The site on this target, a flagellar protein from Bacillaceae, poses a mixed chemical problem. The nonpolar surfaces of a proline, a tryptophan and an isoleucine lie among acidic and polar groups, and a binder must cover the former without stranding the latter away from water.

Target sequence: MSQRNIDIAPQTWDKIAHKAIEANKMGVTEALFITANAALIVSTENNKVITVMDRDEATSQIFTKINGTIIIDK

Starting nanobody (VHH): QVQLQESGGGLVQAGGSLRLSCAASGTLVSDYVMGWYRQAPGKERELVAGIHVVGGTIYADSVKSRFTISRDNAKNTVYLQMNSLKPEDTAVYYCAARYYDSPEYSYWGQGTQVTVSS

Predicted starting complex, target first:
């Protein structure tokens, strides 16, 4: 099975998890996370990453099912 | 009390495969950042693979594409599938757990020996 193993640092994963919890409390159910080298779709209600892509791939996408966007500097 | 128990280590020829298991008790593996670390004699313990609470995975460059970390919540167990093993992979492998907002792993298993012969 093909998996996306884009390099995301442990500290960045920690921030993603923290922000996903915060976003869910605000009513977000599916969020777009933008990091320095990746874009991620995260189910904040299920606390689970759905998709990981690099920033170049992300520029060609239209995100129609998210209801929140979180930008992480690193 | 959280306890982690590794199993599945052993002696294997280069090019072979092993699957390590880390069974948890006293908590759910899904609530923690879970990691596999290894330590060869005379070397510092190094991260091999991690799986985050949100399911994202992390691998050391030296094992990328050869090792796969996974989590089975029903069995409360984390696995490390190790393929294409090399003698350089010889080490004691440890399972570890931390909260996502903690900088350090708080819980460690006792380790399982993996020895890869040529």
């Amino acid at each position: 099975m093909s998996q996306r193993n884009i390099d995301i640092a442990p500290q960045t994963w920690d921030k993603i998890a923290h922000k996903a919890i915060e976003a869910n409390k605000m009513g977000v159910t599916e969020a777009l996370f933008i990091t320095a080298n990746a874009a991620l779709i995260v189910s904040t209600e299920n606390n689970k990453v759905i998709t990981v892509m690099d920033r170049d791939e992300a520029t060609s996408q239209i995100f129609t099912k998210i209801n929140g966007t979180i930008i992480i500097d690193k | 009390q959280v306890q982690l128990q590794e199993s599945g280590g052993g002696l294997v020829q280069a090019g072979g495969s092993l699957r390590l298991s880390c069974a948890a008790s006293g908590t759910l593996v899904s609530d923690y950042v879970m990691g596999w670390y290894r330590q060869a004699p005379g070397k510092e313990r190094e991260l091999v693979a991690g799986i985050h609470v949100v399911g994202g995975t992390i691998y050391a460059d030296s094992v990328k594409s050869r090792f796969t970390i996974s989590r089975d919540n029903a069995k409360n167990t984390v696995y490390l599938q190790m393929n294409s093993l090399k003698p350089e992979d010889t080490a004691v492998y440890y399972c570890a757990a931390r909260y996502y907002d903690s900088p350090e792993y708080s819980y460690w298993g006792q380790g399982t020996q993996v020895t890869v012969s040529s």

Numbering runs sequentially along each chain, without an antibody numbering scheme. The site spans the target's helical residues P10, W13, D14, A17, H18 and I21, strand residues N47 to V49, and loop residues Q3, R4, D7 and I8.

Structures and outcomes are computed, not measured: each effect rests on how a structure prediction model rates the interface. Every trial mutates the parent, meaning the best design so far, and is compared with it.

## Trial 1: R98K

The binder's R98, in CDR3, forms a salt bridge with the target's D14. What happens when lysine supplies the positive charge?

Result: The variant is less likely to bind, by the model, and has no reliable placement on the target. Charge alone seems insufficient. Arginine's longer reach and flat guanidinium group may suit this carboxylate better.

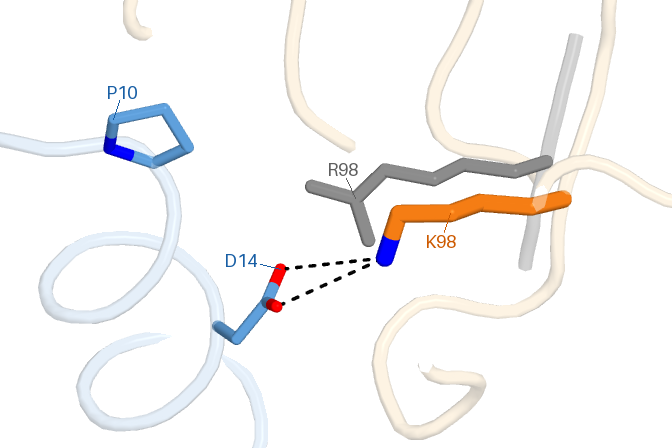
R98K near the target's P10 and D14, with the old side chain gray, the new one orange and target residues blue. In every panel, a dashed line is a polar contact in that particular model; the text follows the consensus of the predictions, so the two can differ.

## Trial 2: G56V

G56, in the binder's CDR2, just grazes the target's W13. How does a valine fare here?

Result: The mutation is computed to be unfavorable, and the model cannot settle on a bound arrangement. There may be no room for a side chain, or the loop may need backbone angles that glycine adopts most easily.

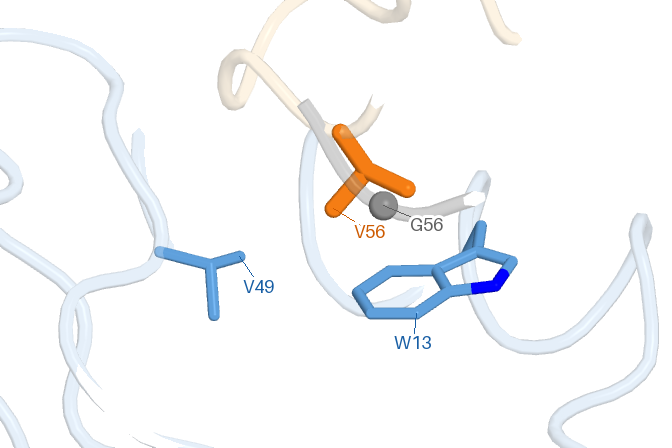
G56V beside the target's W13 and V49.

## Trial 3: V33L

The binder's V33, in CDR1, makes marginal contact with the target's D14. What does the longer leucine do?

Result: V33L is predicted to weaken binding, with no dependable structure for the complex. Extra hydrocarbon could crowd D14 and the binder residues that pair with it.

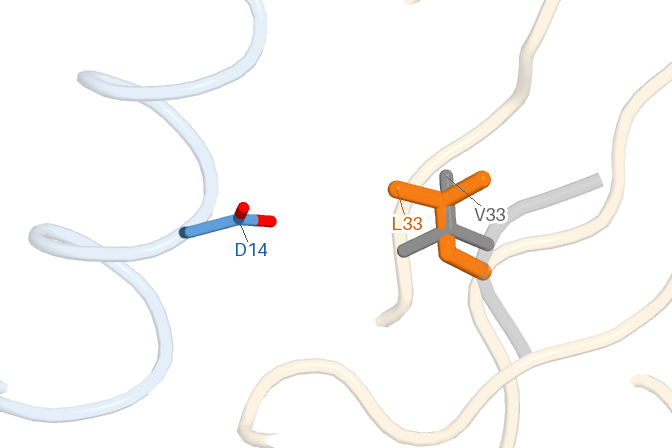
V33L next to the target's D14.

## Trial 4: Y100F

Y100, in the binder's CDR3, rests against the target's A17, H18 and I21. What follows from removing its hydroxyl?

Result: The variant is about level by the score, so the starting design remains the parent. F100 meets the same residues, suggesting that the ring does the work.

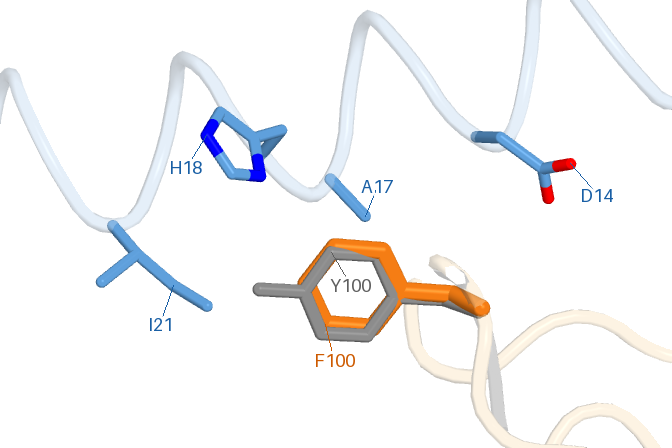
Y100F with the target's D14, A17, H18 and I21.

## Trial 5: I58F

The binder's I58, in CDR2, lies against the target's P10 and W13. How does an aromatic ring compare with this branched side chain?

Result: The variant is expected to be a much stronger binder and becomes the parent. F58 has the same partners, so the gain probably comes from fit. A flat aromatic face can pair closely with both a proline ring and an indole.

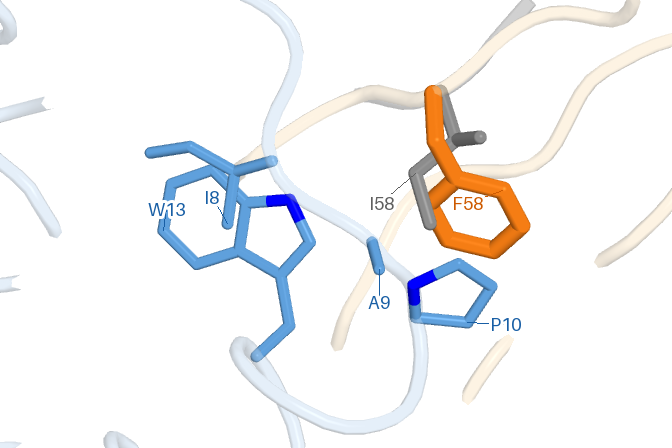
I58F with the target's I8, A9, P10 and W13.

## Trial 6: F58T

The binder's F58 now covers the target's P10 and W13. What is the effect of a small, polar threonine?

Result: By the score, the variant is far inferior. T58 still touches P10 but no longer reaches W13, which probably leaves part of the tryptophan's nonpolar surface uncovered.

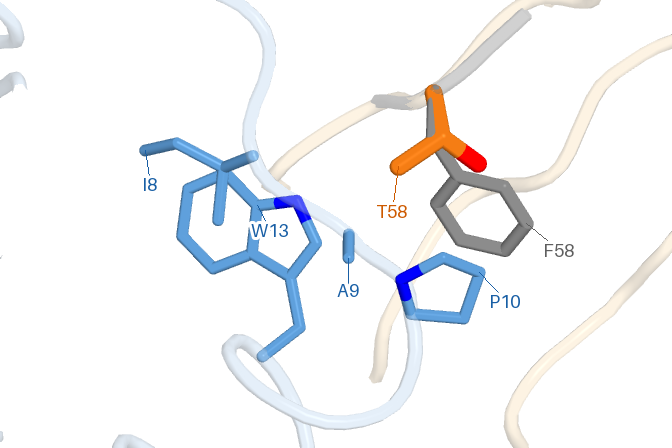
F58T with the target's I8, A9, P10 and W13.

## Trial 7: R98M

The binder's R98 still pairs with the target's D14. How does methionine, long but uncharged, perform in its place?

Result: The model finds the variant far less likely to bind and cannot position it with confidence. Methionine cannot form the salt bridge. Taken with R98K, this suggests that both the charge and the shape of arginine matter.

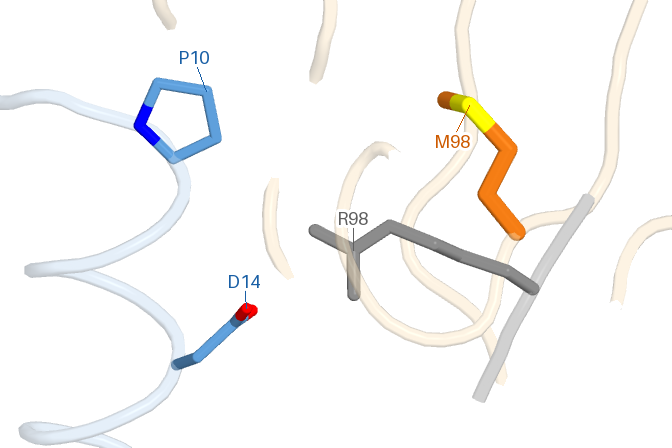
R98M, laid onto the parent's pose, near the target's P10 and D14.

## Trial 8: Y100F

The binder's Y100 contacts the target's A17, H18 and I21 as before. What does phenylalanine do in a parent that carries F58?

Result: Here the mutation is computed to be favorable, and it is carried forward. F100 keeps the same contacts. Elsewhere, the backbone of the binder's V53 gains a hydrogen bond to the target's K48, while the binder's R71 comes near that like-charged lysine. The pose may have shifted, although the local contacts do not explain the difference from trial 4.

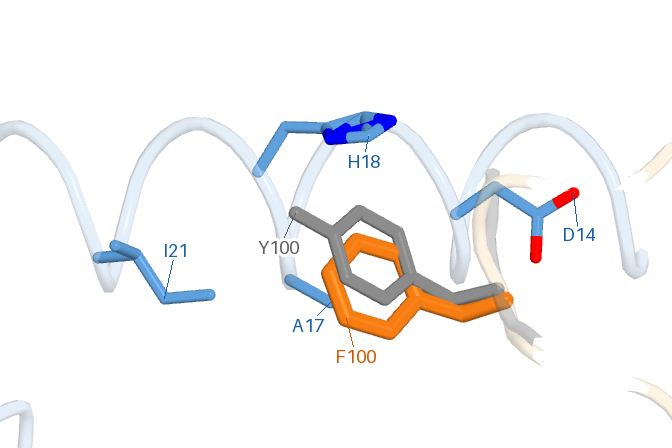
Y100F in the F58 parent, with the target's D14, A17, H18 and I21.

## Trial 9: V53L

V53, in the binder's CDR2, hydrogen-bonds through its backbone to the target's K48. What comes of swapping in leucine?

Result: V53L is predicted to strengthen binding and joins the parent. L53 brushes the target's N47, a contact too slight to account clearly for the gain. The backbone bond to K48 is not seen in this model, but it reappears in later ones that carry L53.

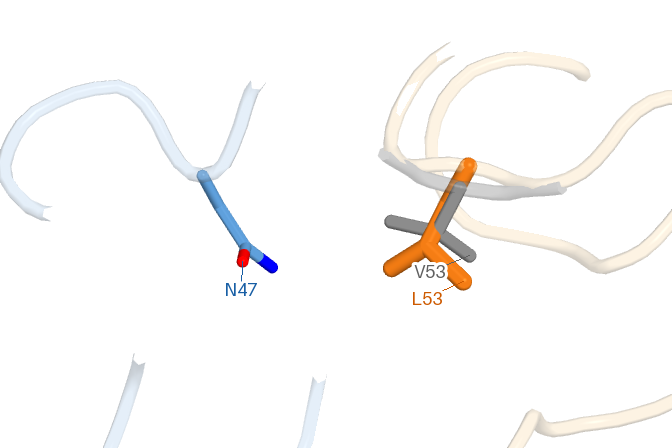
V53L beside the target's N47.

## Trial 10: G56F

In this parent, the binder's G56 lightly touches the target's M1, Q3 and W13. How does a phenylalanine fare among them?

Result: The variant is expected to be a far weaker binder, and its placement is uncertain. As with valine, crowding or backbone strain is a plausible cause. A nearby tryptophan does not guarantee space for another ring.

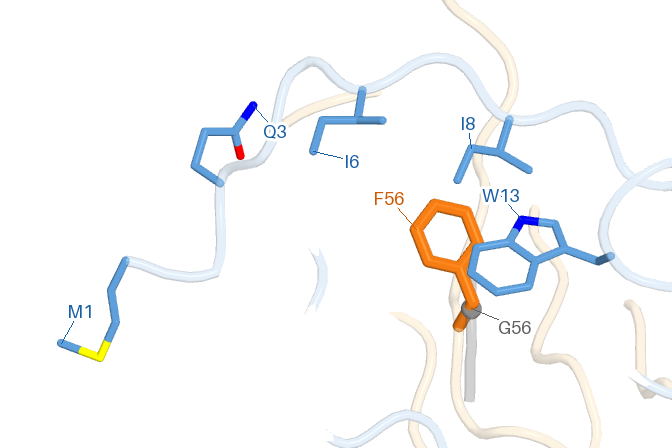
G56F among the target's M1, Q3, I6, I8 and W13.

## Trial 11: V33I

The binder's V33 remains at the edge of the target's D14. What happens with isoleucine, which keeps valine's branching and adds one carbon?

Result: The change is computed to be strongly unfavorable, and no trustworthy complex emerges. Both larger residues tried here do worse, which suggests a tight limit on size.

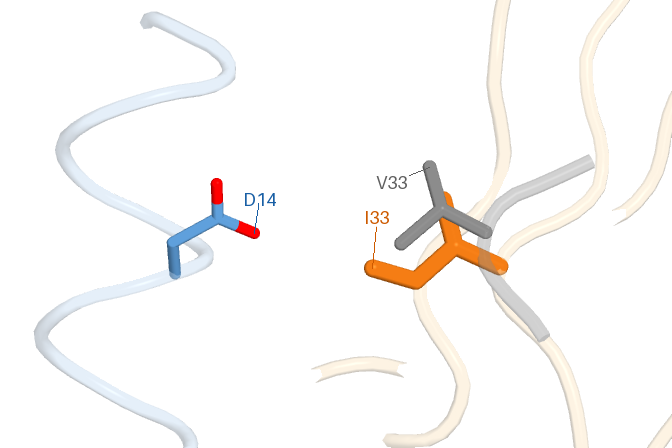
V33I next to the target's D14.

## Trial 12: H52R

H52, in the binder's CDR2, sits against the target's W13 and hydrogen-bonds to D14. What does arginine do next to this acidic residue?

Result: By the model, the variant is much less likely to bind, and its docking is unresolved. Histidine's compact ring may serve both neighbors at once. Arginine could be too long for that, and it would add positive charge where the binder's R98 already meets D14.

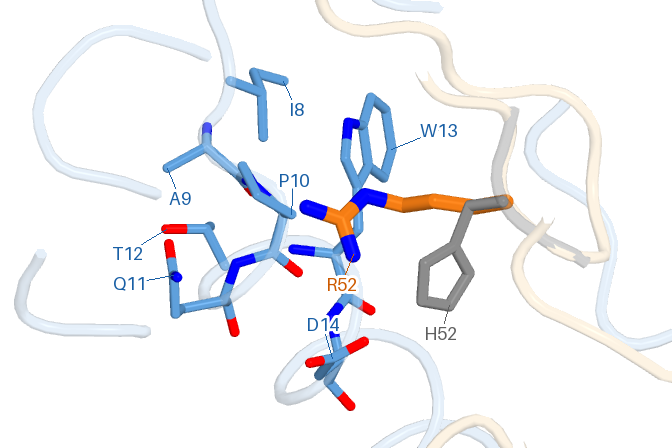
H52R, laid onto the parent's pose, with the target's residues I8 through D14.

## Trial 13: T57F

The binder's T57, in CDR2, makes backbone hydrogen bonds to the target's Q3 and W13, and its side chain also bonds to Q3. How does phenylalanine compare?

Result: The variant is superior by the score and becomes the parent. The backbone bonds persist, and the ring lies against Q3. That broader contact apparently outweighs the lost side-chain hydrogen bond.

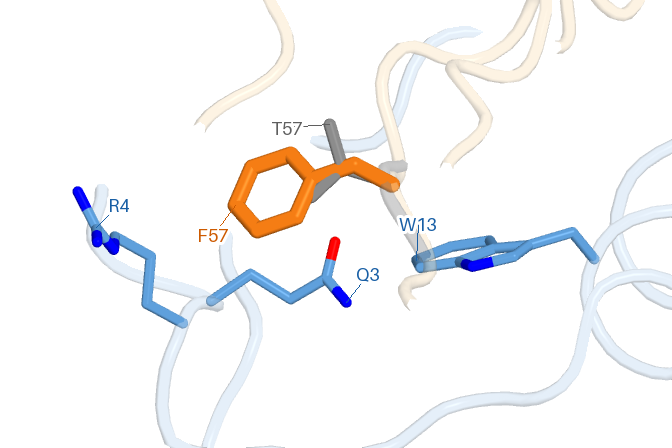
T57F with the target's Q3, R4 and W13.

## Trial 14: F58E

The binder's F58 continues to cover the target's P10 and W13. What is the effect of glutamate here?

Result: F58E is predicted to weaken binding sharply, leaving no credible bound pose. A carboxylate is costly to pull out of water, and these two residues offer no positive charge in return.

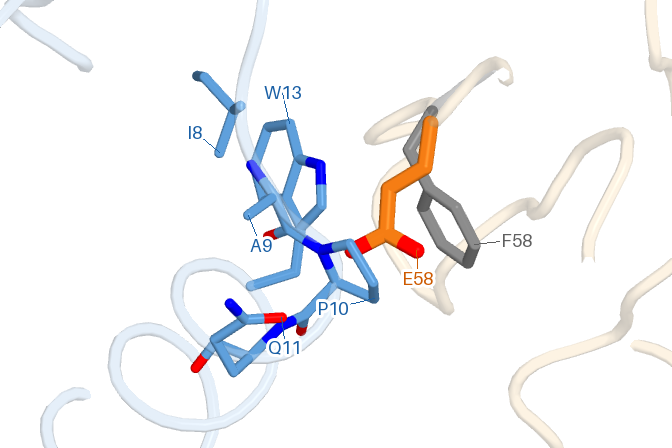
F58E, laid onto the parent's pose, with the target's I8, A9, P10, Q11 and W13.

## Trial 15: F58T

The binder's F58, against the target's P10 and W13, now has F57 as its neighbor. How does threonine fare in this setting?

Result: The mutation is again computed to be highly unfavorable. T58 touches P10 and forms a hydrogen bond to the backbone of the target's I8, but this evidently does not make up for losing contact with W13.

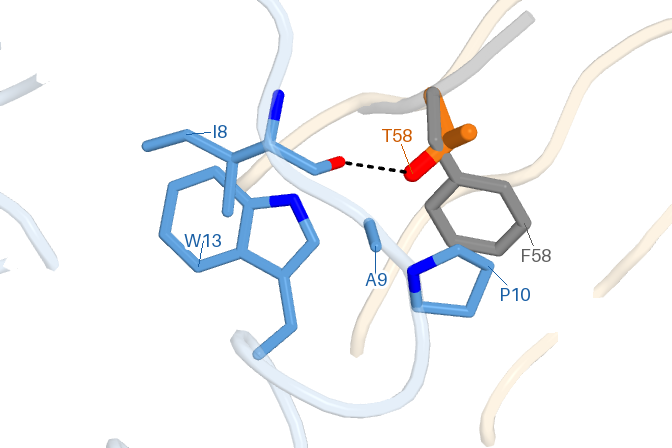
F58T in the F57 parent, with the target's I8, A9, P10 and W13.

## Trial 16: F58I

What happens if the binder's F58, still against the target's P10 and W13, reverts to the original isoleucine?

Result: The variant is expected to be a much weaker binder. I58 reaches both partners, although the backbone bond from the binder's F57 to W13 disappears. The reversal mirrors trial 5 and suggests that aromatic shape counts for more here than nonpolar character alone.

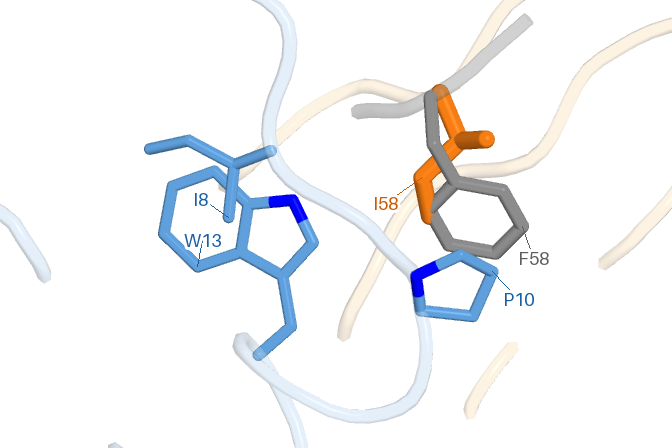
F58I with the target's I8, P10 and W13.

## Trial 17: V54L

V54, in the binder's CDR2, nestles among the target's W13, A17, N47 and V49, and shares a backbone-to-backbone hydrogen bond with V49. What does leucine do in this pocket?

Result: Predicted binding is essentially unchanged, and the parent keeps V54. L54 retains the bond to V49 but trades side-chain contact with it for the target's I16. Backbone bonds from the binder's L53 to K48 and F57 to W13 are lost, so gains and losses may cancel.

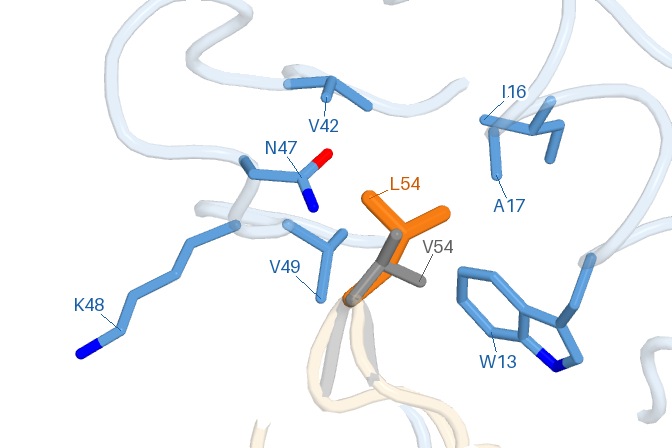
V54L among the target's W13, I16, A17, V42, N47, K48 and V49.

## Trial 18: V54F

The binder's V54 still sits among the target's W13, A17, N47 and V49. How does phenylalanine fare there?

Result: The variant is far inferior by the score. F54 keeps the backbone bond to V49, but its ring meets the target's A17, A20, V42, N47 and K48 and misses W13. The binder's L53 loses its bond to K48, and its R71 is no longer near that lysine. The ring seems too large for the spot beside W13 that valine and leucine both occupy.

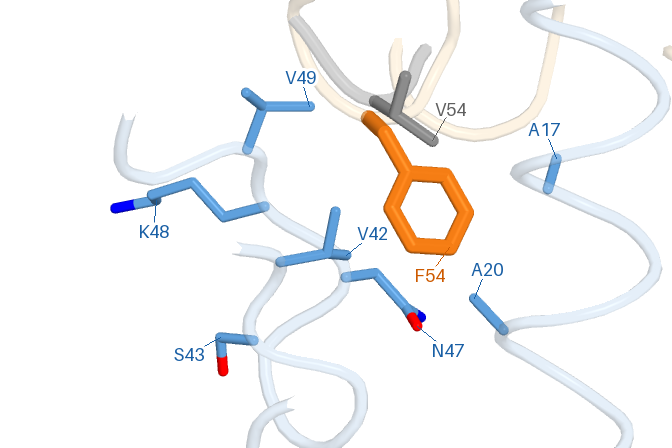
V54F among the target's A17, A20, V42, S43, N47, K48 and V49.

## What the target wants

The best design carries V53L, T57F, I58F and Y100F. It is far more likely to bind than the start, by the model, and its interface is predicted with confidence.

Final sequence: QVQLQESGGGLVQAGGSLRLSCAASGTLVSDYVMGWYRQAPGKERELVAGIHLVGGFFYADSVKSRFTISRDNAKNTVYLQMNSLKPEDTAVYYCAARYFDSPEYSYWGQGTQVTVSS

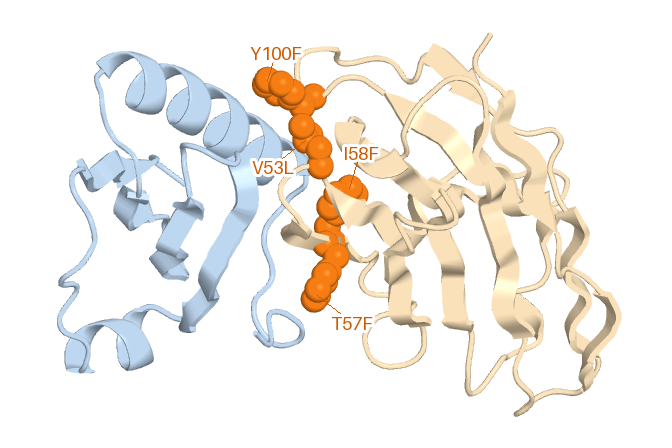
The final complex, with the target pale blue, the binder pale orange and the side chains that differ from the start as orange spheres.

The predictions favor a binder whose CDR2 gathers around the target's W13. Binder position 58 does best with an aromatic ring over P10 and W13, and position 54 with valine or leucine between the helix and strand, its backbone bonded to V49. Phenylalanine suits position 57 against Q3 and, in the F58 parent, position 100 against A17, H18 and I21. Leucine is preferred to valine at 53, for unclear reasons.

The target's D14 is best met by the binder's H52 and R98. The binder's K64 also forms a salt bridge with the target's D7, though no trial tests it.

The predictions argue against enlarging the binder's V33 or G56, even though their contacts look minor. They also disfavor arginine at 52, phenylalanine at 54, lysine or methionine at 98, and smaller, polar or acidic side chains at 58.